# Reshaping a nanobody against omega-amidase YafV

Our target was the bacterial omega-amidase YafV: MKIALIQAPLVWEDIEQNTTYFKNQLHQIEPGTDLVVLPEMFTSGFTMNPERVFMTMQDKFIAELQSCCKSLDFALIGSMVIKEEELYYNRLFFIWPTGEFKTYDKRHLFSLAGEEKVYAPGTSRLVVEYKGWNICPLVCYDLRFPAFARNVGEAYDILLYVASWPDQRIYAWDSLLKARAIENMSYVVGVNRCGEDQNDNQYTGHSQVIDYMGHYLIEPQQGEVVRYCTLDKTIQDKARNRFAFLKDADEIELK

The starting nanobody, numbered sequentially like the target: QVQLVESGGGVVQTGDSLMLSCTVSGHISSVKQVGWFRQTPRKQREFVAAIRWSIPMTIYGNSVKGRFTVSRDNAKNMVYLRMNSLKPEDTAVYFCAVDENKLLLGRRASAYDYWGQGTQVTVSS

A model of the two together, with the target as the first chain:
């Protein structure tokens, strides 16, 4: 599976500029790419003003993303602000090349920024199947909560985080992504924004891909960049058969 | 390596409009973003606006959003700041600056590598 990581700056609360930018970036993706990954809240930046930037599930931009996936023949992951039934969500989309999609609402809202005051949390984890891979996409602060991500019964092969993770906490981003790959025997993909936001946060980026043994396939890099790598499921399956560490795991039940 | 020259400053009345120009020369291929900053004698430089060189992506400081517009003409290697509905509080020396390869859409003066000499804008009541 060939993946593209789009590490990009976001224009604060400016839907038109962000959606124009990302549509252009999607049309520049290398042919033969299977999955494209965008940062958290790529349409707006990580804002506590959802009423200024929300879309609905019927918004034409969602249909435009579906059309991009169909015409360019890749899957797409990213999160955006969605208003549904008078609540706001940090909602991640997984869009197949068919245009079909599923969603995940960010479970762990970042209380230090007040996210829990203006967004509703999700209740359940998403695992999707794509081209023989099981993919578990999560959002930013979810990274700090290993029990939610734990790979019970080898439920997934790729664990993925889309983020707005600031520079001052980048050591945790780098450390936790590697730990998640090792402990879950899974490829880990982290995609962060870069640049600055309206709250004086700086984002160095550090988007990265780590194999199921904890080695980098894509090392952390700063600034605006699109990075590509290919994941190998056969090698992962062989490693899991030789080192059956997940079979010794505790059973976990989350409420 | 990159040189910046501001022009278009002057004295105007409250409510007037004024357009500043920034001519960018030298190693143009390294330019990623052009920003506008302003400074009064007793304050540090304040971020005004910025525009990316390669694509028309813009950001604005809170005090000027809706009143000021930044634009560019890459054929002429120029960046413009159109200032509408000017207030006495807009009185300052205005600088343009270039960010080559650092944080994009940066609002901090420390993110910019090269600076112009500045042009004075004075808004009378």
């Amino acid at each position: 599976m060939k993946i593209a990581l789009i590490q990009a700056p976001l224009v604060w609360e400016d839907i038109e500029q962000n959606t124009t930018y990302f549509k252009n970036q999607l049309h520049q993706i290398e042919p033969g790419t299977d999955l494209v990954v965008l940062p958290e809240m790529f349409t707006s930046g990580f804002t506590m003003n959802p009423e200024r930037v929300f879309m609905t599930m019927q918004d034409k931009f969602i249909a435009e993303l579906q059309s991009c996936c169909k015409s360019l023949d890749f899957a797409l992951i990213g999160s955006m602000v969605i208003k549904e039934e008078e609540l706001y969500y940090n909602r991640l989309f997984f869009i197949w090349p068919t245009g079909e999609f599923k969603t995940y609402d960010k479970r762990h809202l970042f209380s230090l920024a007040g996210e829990e005051k203006v967004y509703a949390p999700g209740t359940s984890r998403l695992v999707v199947e794509y081209k023989g891979w099981n993919i578990c996409p999560l959002v930013c602060y979810d990274l700090r909560f290993p029990a939610f991500a734990r790979n019970v019964g080898e439920a997934y092969d790729i664990l993925l985080y889309v983020a707005s993770w600031p520079d001052q906490r980048i050591y945790a981003w780098d450390s936790l992504l590697k730990a998640r790959a090792i402990e879950n025997m899974s490829y880990v993909v982290g995609v962060n924004r870069c640049g600055e936001d309206q709250n004086d946060n700086q984002y160095t980026g550090h988007s990265q891909v780590i194999d199921y043994m904890g080695h980098y396939l894509i090392e952390p890099q700063q600034g605006e960049v699109v990075r590509y790598c290919t994941l190998d499921k056969t090698i992962q399956d062989k490693a899991r058969n030789r080192f059956a560490f997940l079979k010794d795991a505790d059973e976990i039940e989350l409420k | 390596q990159v040189q910046l020259v501001e022009s278009g400053g002057g004295v105007v009345q409250t409510g007037d409009s004024l357009m500043l120009s920034c001519t960018v020369s030298g190693h143009i291929s390294s330019v990623k973003q052009v920003g506008w900053f302003r400074q009064t004698p007793r304050k540090q430089r304040e971020f005004v606006a910025a525009i990316r060189w390669s694509i028309p992506m813009t950001i604005y400081g809170n005090s000027v959003k809706g009143r000021f517009t930044v634009s560019r003409d890459n054929a002429k290697n120029m960046v413009y700041l159109r200032m509408n509905s000017l207030k006495p509080e807009d009185t300052a020396v205005y600088f343009c600056a270039v960010d080559e390869n650092k944080l994009l859409l940066g609002r901090r003066a420390s993110a910019y590598d090269y600076w112009g000499q500045g042009t004075q804008v004075t808004v009378s009541s």

All structures and effects described here came from computation, and none was measured at the bench.

## 1. Bulk at positions 103 and 104

We began with p.Ile59Val + p.Leu103Phe + p.Leu104Trp + p.Gly106Gln, and predicted binding was much weaker. In the binder's CDR3, Leu103 had rested against target Gly195 and Gln202, and Leu104 against target Pro9 and Glu224. Binder Gly106 and, in CDR2, Ile59 had only grazed the target. The variant had no reliable pose. Perhaps the aromatic rings were too large for the leucines' places, but we could not single out a cause, and the starting design stayed.

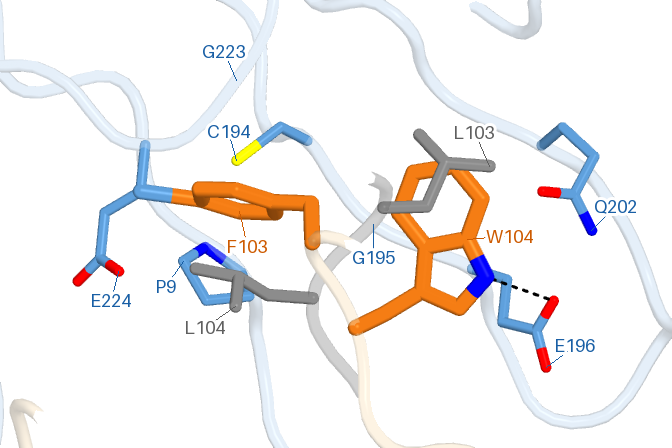
The binder's p.Leu104Trp and p.Leu103Phe near target Pro9, Gly195, Gln202 and Glu224, with old side chains gray, new ones orange and target residues blue. Only one of the repeated predictions is pictured each time, with dashes for its possible hydrogen bonds; the text counts only contacts that most of the models share.

## 2. Isoleucine at position 108

Next came p.Arg108Ile alone, which sharply reduced predicted binding. This CDR3 arginine had formed a salt bridge with target Glu196 while lying against that residue and Gln202. Isoleucine has neither the charge nor the reach, a likely reason why no convincing complex emerged. We kept the arginine.

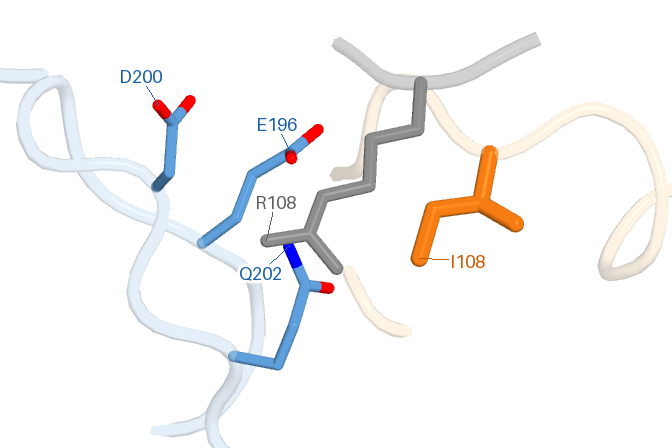
The binder's p.Arg108Ile beside target Glu196, Asp200 and Gln202.

## 3. An amide at position 111

With p.Ala111Asn, predicted binding improved. The alanine, also in CDR3, had made no lasting contact, whereas asparagine hydrogen-bonded to target Glu196. An amide can donate a hydrogen bond to a carboxylate and a methyl group cannot, which plausibly explained the gain. This became the best design so far.

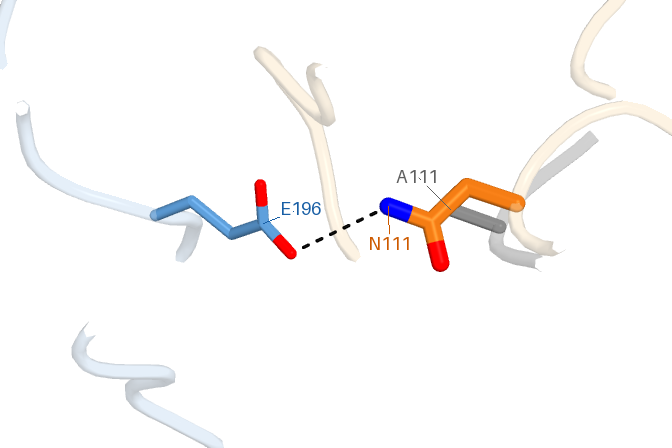
The binder's p.Ala111Asn with target Glu196.

## 4. Positions 52, 102, 105 and 106

The combination p.Arg52Tyr + p.Lys102Asp + p.Leu105Gly + p.Gly106Ser left predicted binding far weaker than in the best design so far. Binder Arg52, in CDR2, had made a salt bridge with target Glu224, and Lys102 had brushed the same loop. Binder Leu105 had covered target Pro9 and Val11. So this variant removed positive charge near an acid and stripped away a hydrophobic side chain. Either might explain why it found no dependable pose, and it was dropped.

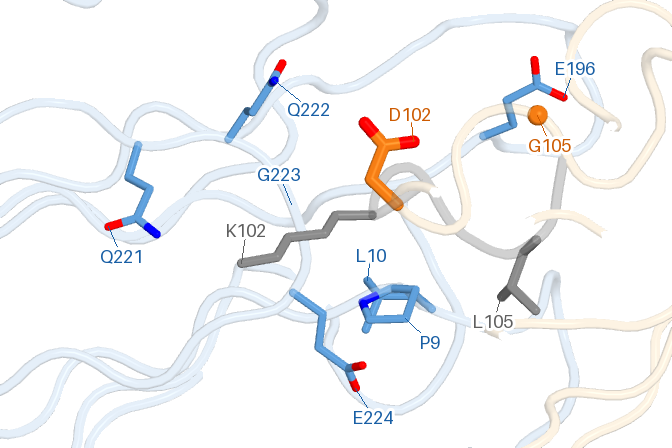
The binder's p.Leu105Gly and p.Lys102Asp, laid onto the earlier design's pose, near target Pro9, Gln222, Gly223 and Glu224.

## 5. A charge at position 55

Predicted binding fell steeply with p.Ile55Glu. In CDR2, Ile55 had leaned on Tyr21, in a target helix. An aromatic ring makes a good partner for a hydrocarbon side chain, while a carboxylate is costly to take out of water. That mismatch probably lay behind the uncertain pose, and isoleucine stayed.

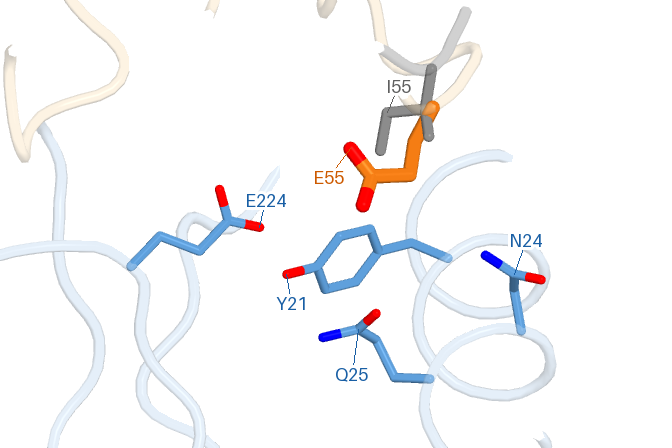
The binder's p.Ile55Glu near target Tyr21, Asn24, Gln25 and Glu224.

## 6. Positions 54 and 103

For p.Ser54Asp + p.Leu103Ile, predicted binding was stronger. Now, the contacts did not explain this. In CDR2, Ser54 had no steady partner, and the new aspartate sat near target Glu224, a like charge. Binder Ile103 only skimmed target Glu196 and Gln202, where leucine had sat firmly against Gly195 and Gln202. Both replacements went forward.

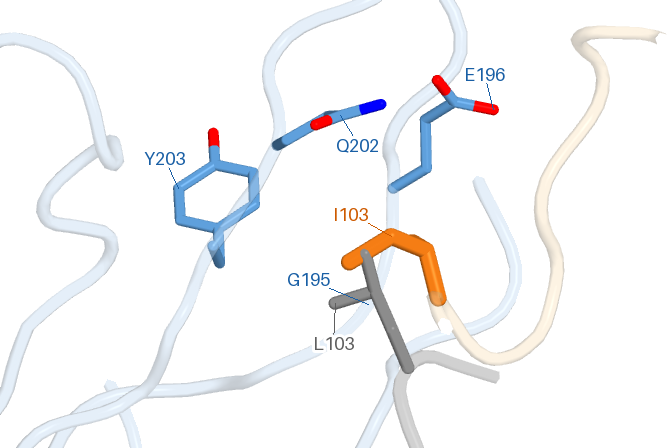
The binder's p.Leu103Ile among target Gly195, Glu196, Gln202 and Tyr203.

## 7. Shorter side chains in CDR2 and CDR3

We then saw p.Arg52Asn + p.Ile55Val + p.Ile59Val + p.Arg108Lys, with greatly reduced predicted binding. In the best design so far, binder Arg108 paired with target Glu196 and also hydrogen-bonded to the backbone of Asp200. Lysine keeps the charge but lacks the broad guanidinium group that can serve several partners. Meanwhile, Asn52 could not form a salt bridge with target Glu224, and Val55 offered Tyr21 less surface. No pose was trustworthy enough to separate these possibilities, and nothing was kept.

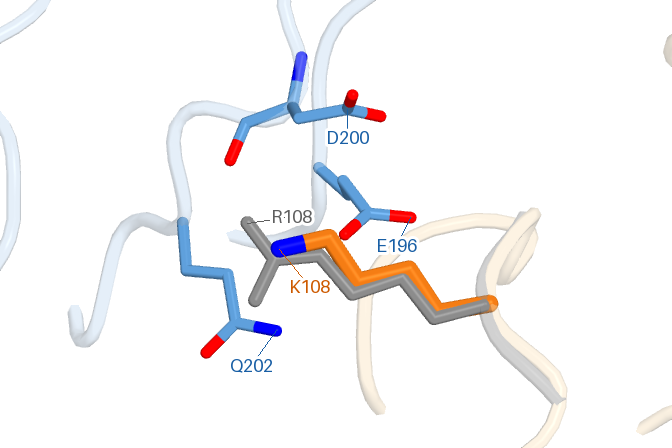
The binder's p.Arg108Lys, laid onto the earlier design's pose, with target Glu196, Asp200 and Gln202.

## 8. Positions 102 and 106

The pair p.Lys102Leu + p.Gly106Ser made predicted binding much weaker. Binder Lys102 had no stable contact at this stage, and leucine just reached target Glu224. Binder Ser106 gained a hydrogen bond to target Glu196, which glycine had merely brushed. Nothing in those contacts accounted for so large a loss. The best design so far remained variant 6.

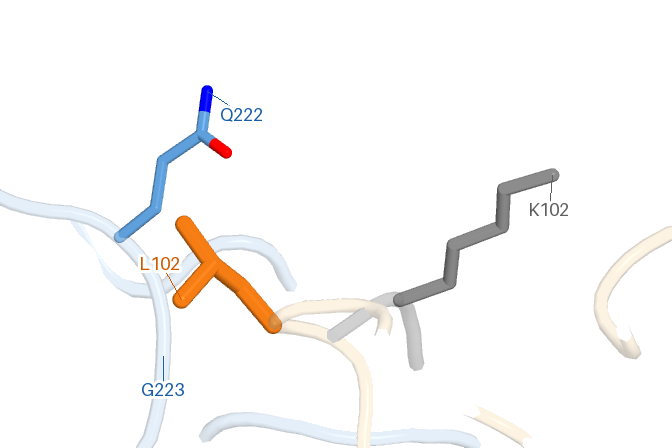
The binder's p.Lys102Leu beside target Gln222 and Gly223.

## 9. Along the CDR3 loop

Predicted binding was improved by p.Asp99Asn + p.Asn101Gly + p.Gly106Ser + p.Ala109Val. Binder positions 99, 101 and 109 had no steady target contact before or after, while Ser106 again hydrogen-bonded to target Glu196. Look also at the unchanged binder Arg107: it gained a salt bridge with Glu196 and hydrogen bonds to the backbone of target Asp197 and Gln198.

Perhaps the loop settled differently, or shedding Asp99's charge suited this acidic surface. Serine's bond had also appeared in variant 8, so it was no guarantee of a gain. All four replacements were carried forward.

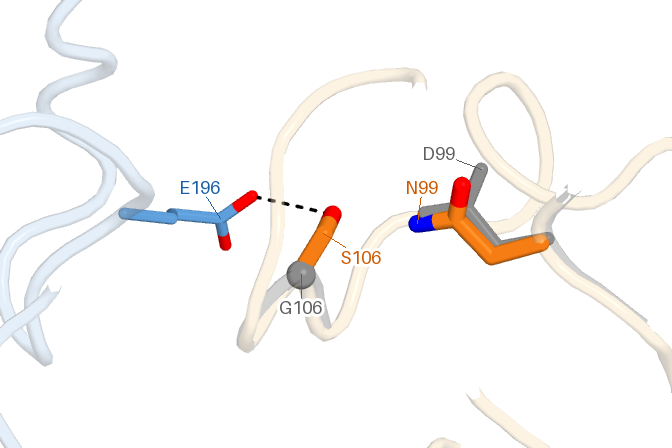
The binder's p.Gly106Ser and p.Asp99Asn, shown with target Glu196.

## 10. Positions 52, 58, 105 and 107

With p.Arg52Phe + p.Thr58Ser + p.Leu105Asp + p.Arg107Gly, predicted binding dropped a long way. Binder Arg107 had been pairing with target Glu196 and Asp200, and Arg52 with Glu224, which neither glycine nor phenylalanine could do. Aspartate put a charge where leucine had met the nonpolar target Pro9 and Val11. In CDR2, Thr58 had hydrogen-bonded to target Gln17. With so much disturbed, the pose was unresolved, and we stayed with variant 9.

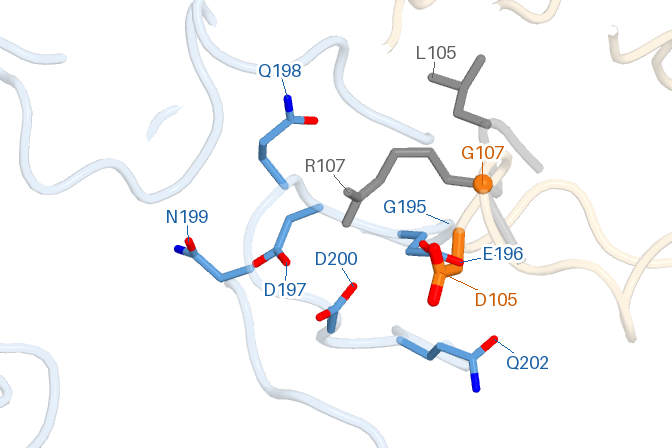
The binder's p.Leu105Asp and p.Arg107Gly, laid onto the earlier design's pose, near the target loop from Gly195 to Gln202.

## 11. Amides and a ring

The variant p.Thr58Gln + p.Ser106Phe + p.Arg107Asn + p.Arg108Asn had far weaker predicted binding. Binder residues 106 to 108 had all engaged target Glu196, and Thr58 had met Gln17. Phenylalanine has no hydroxyl, and asparagine is short and neutral, so the grip on the acidic loop was probably lost. The model could not place this variant with confidence, and it was discarded.

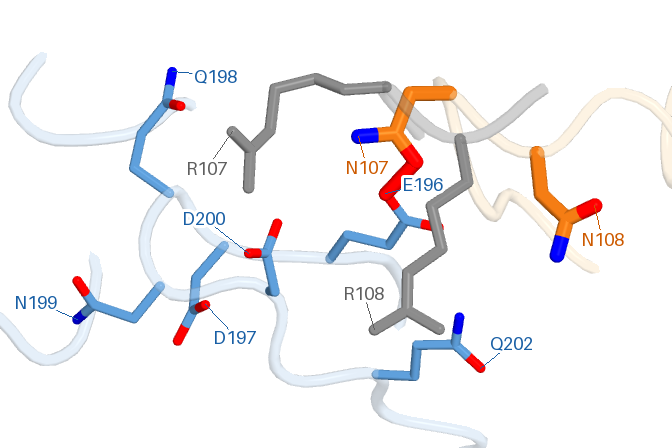
The binder's p.Arg107Asn and p.Arg108Asn facing target Glu196, Gln198, Asp200 and Gln202.

## 12. Positions 104 and 108

For p.Leu104Ser + p.Arg108Leu, predicted binding was again heavily reduced. Binder Ser104 still touched target Pro9 but lost leucine's contact with Glu224 and its backbone hydrogen bond with Glu196. Binder Leu108 lay against Glu196, without the salt bridge or the bond to Asp200.

The neighbors shifted too. Binder Leu105 left target Val11, and Arg107 gave up its salt bridge with Glu196 and its bond to Asp197, though it gained one to Gln198. This suggested a wider loosening of CDR3, and neither replacement was kept.

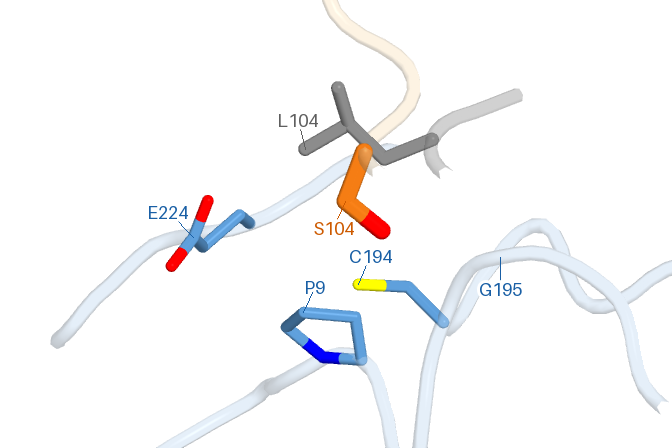
The binder's p.Leu104Ser near target Pro9, Cys194, Gly195 and Glu224.

## 13. CDR1 and position 102

The set p.Val31Ile + p.Lys32Arg + p.Gln33Glu + p.Lys102Leu gave stronger predicted binding. In CDR1, positions 31 and 33 remained without steady contacts, while Arg32 came lightly against target Glu224. Binder Leu102 now rested on target Gln222, where lysine had held nothing. Yet binder Arg107 lost its salt bridge with Glu196 and its bonds to the backbone of Asp197 and Gln198.

The new packing may have helped. Remember, though, that Leu102 and Ser106 had fared badly together in variant 8, so their effect seemed to depend on their surroundings. This became the best design so far.

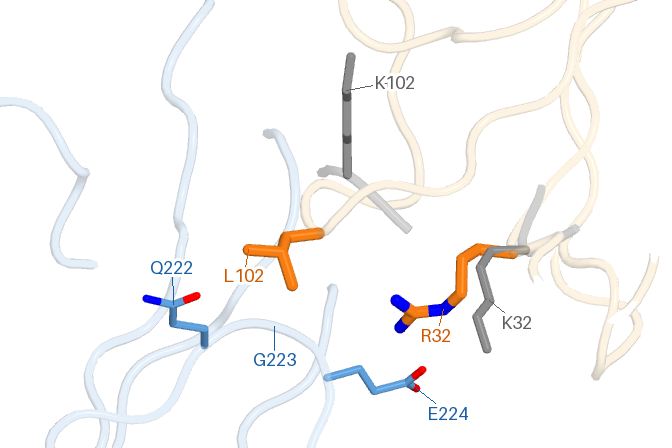
The binder's p.Lys102Leu and p.Lys32Arg beside target Gln222, Gly223 and Glu224.

## 14. Positions 57, 58, 107 and 108

Predicted binding was much reduced with p.Met57His + p.Thr58Ser + p.Arg107Thr + p.Arg108Lys. In CDR2, Met57 had spanned target Val11 and Tyr21, a nonpolar surface that the stiffer, more polar histidine might fit poorly. Binder Thr58 had bonded to Gln17 through its backbone, Arg107 had lain against Gln198, and Arg108 had held Glu196 and Asp200. With no credible pose to show which change mattered, we kept variant 13.

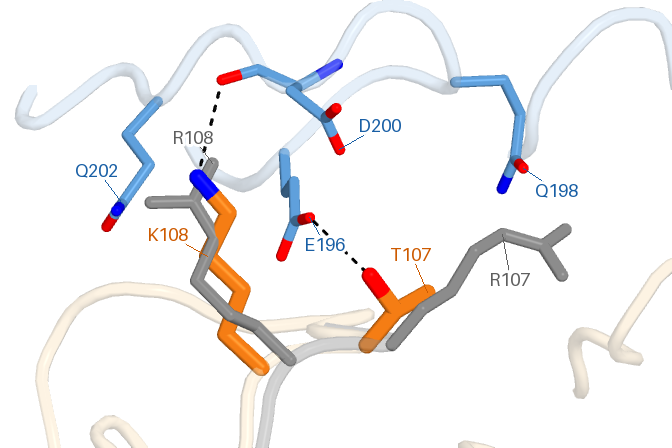
The binder's p.Arg108Lys and p.Arg107Thr with target Glu196, Gln198, Asp200 and Gln202.

## 15. Positions 32, 54, 58 and 108

With p.Arg32His + p.Asp54Ser + p.Thr58Tyr + p.Arg108Phe, predicted binding was far weaker. Binder positions 32 and 54 both lost touch with target Glu224, while Tyr58 kept the backbone bond to Gln17 and added packing. Binder Phe108 covered target Glu196, Asp200 and Gln202, but without arginine's salt bridge or hydrogen bond, and Asn111 lost a bond it had been making to Gln202. Binder Arg107 picked up bonds to Asp197 and Asp200, apparently too little to compensate. The variant was set aside.

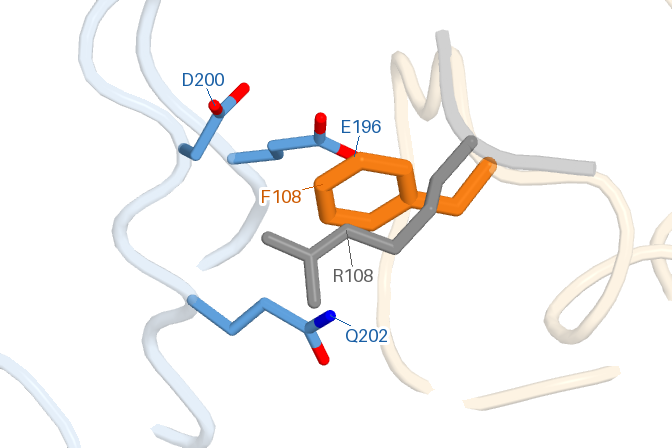
The binder's p.Arg108Phe against target Glu196, Asp200 and Gln202.

## What this target wants

The best design overall was variant 13, which gathered the replacements of variants 3, 6, 9 and 13. Its modelled interface was confident, and its predicted binding was far stronger than at the start.

Its sequence was: QVQLVESGGGVVQTGDSLMLSCTVSGHISSIREVGWFRQTPRKQREFVAAIRWDIPMTIYGNSVKGRFTVSRDNAKNMVYLRMNSLKPEDTAVYFCAVNEGLILLSRRVSNYDYWGQGTQVTVSS

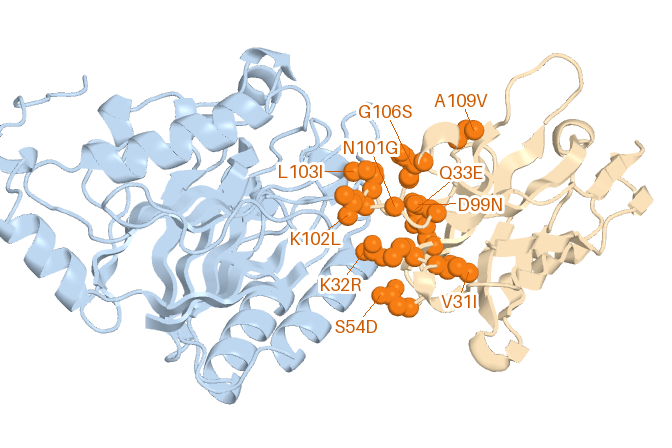
The final complex, with the target pale blue, the binder pale orange and side chains that differ from the start as orange spheres.

So, what did the predictions favor? At the target's acidic loop, they favored arginine at binder position 108, reaching Glu196 and Asp200. Every variant that replaced it had much weaker predicted binding, although only isoleucine was tested alone. Small polar side chains accompanied it, with binder Ser106 bonding to Glu196 and Asn111 finally to Gln202. Binder Arg107 and framework Asn62 met Gln198, and Arg52 paired with Glu224.

Elsewhere they favored flexible or branched nonpolar side chains: binder Ile55 and Met57 on target Tyr21, Leu105 on Pro9 and Val11, Ile103 by Gly195 and Gln202, and, in the right context, Leu102 on Gln222. Binder Thr58 held Gln17 through its backbone.

The clearest things to avoid were an acid at binder position 55 and the loss of Arg108. Replacing Arg52, Leu104, Leu105 or Arg107 also went with large predicted losses, but always alongside other changes, so those warnings were less certain.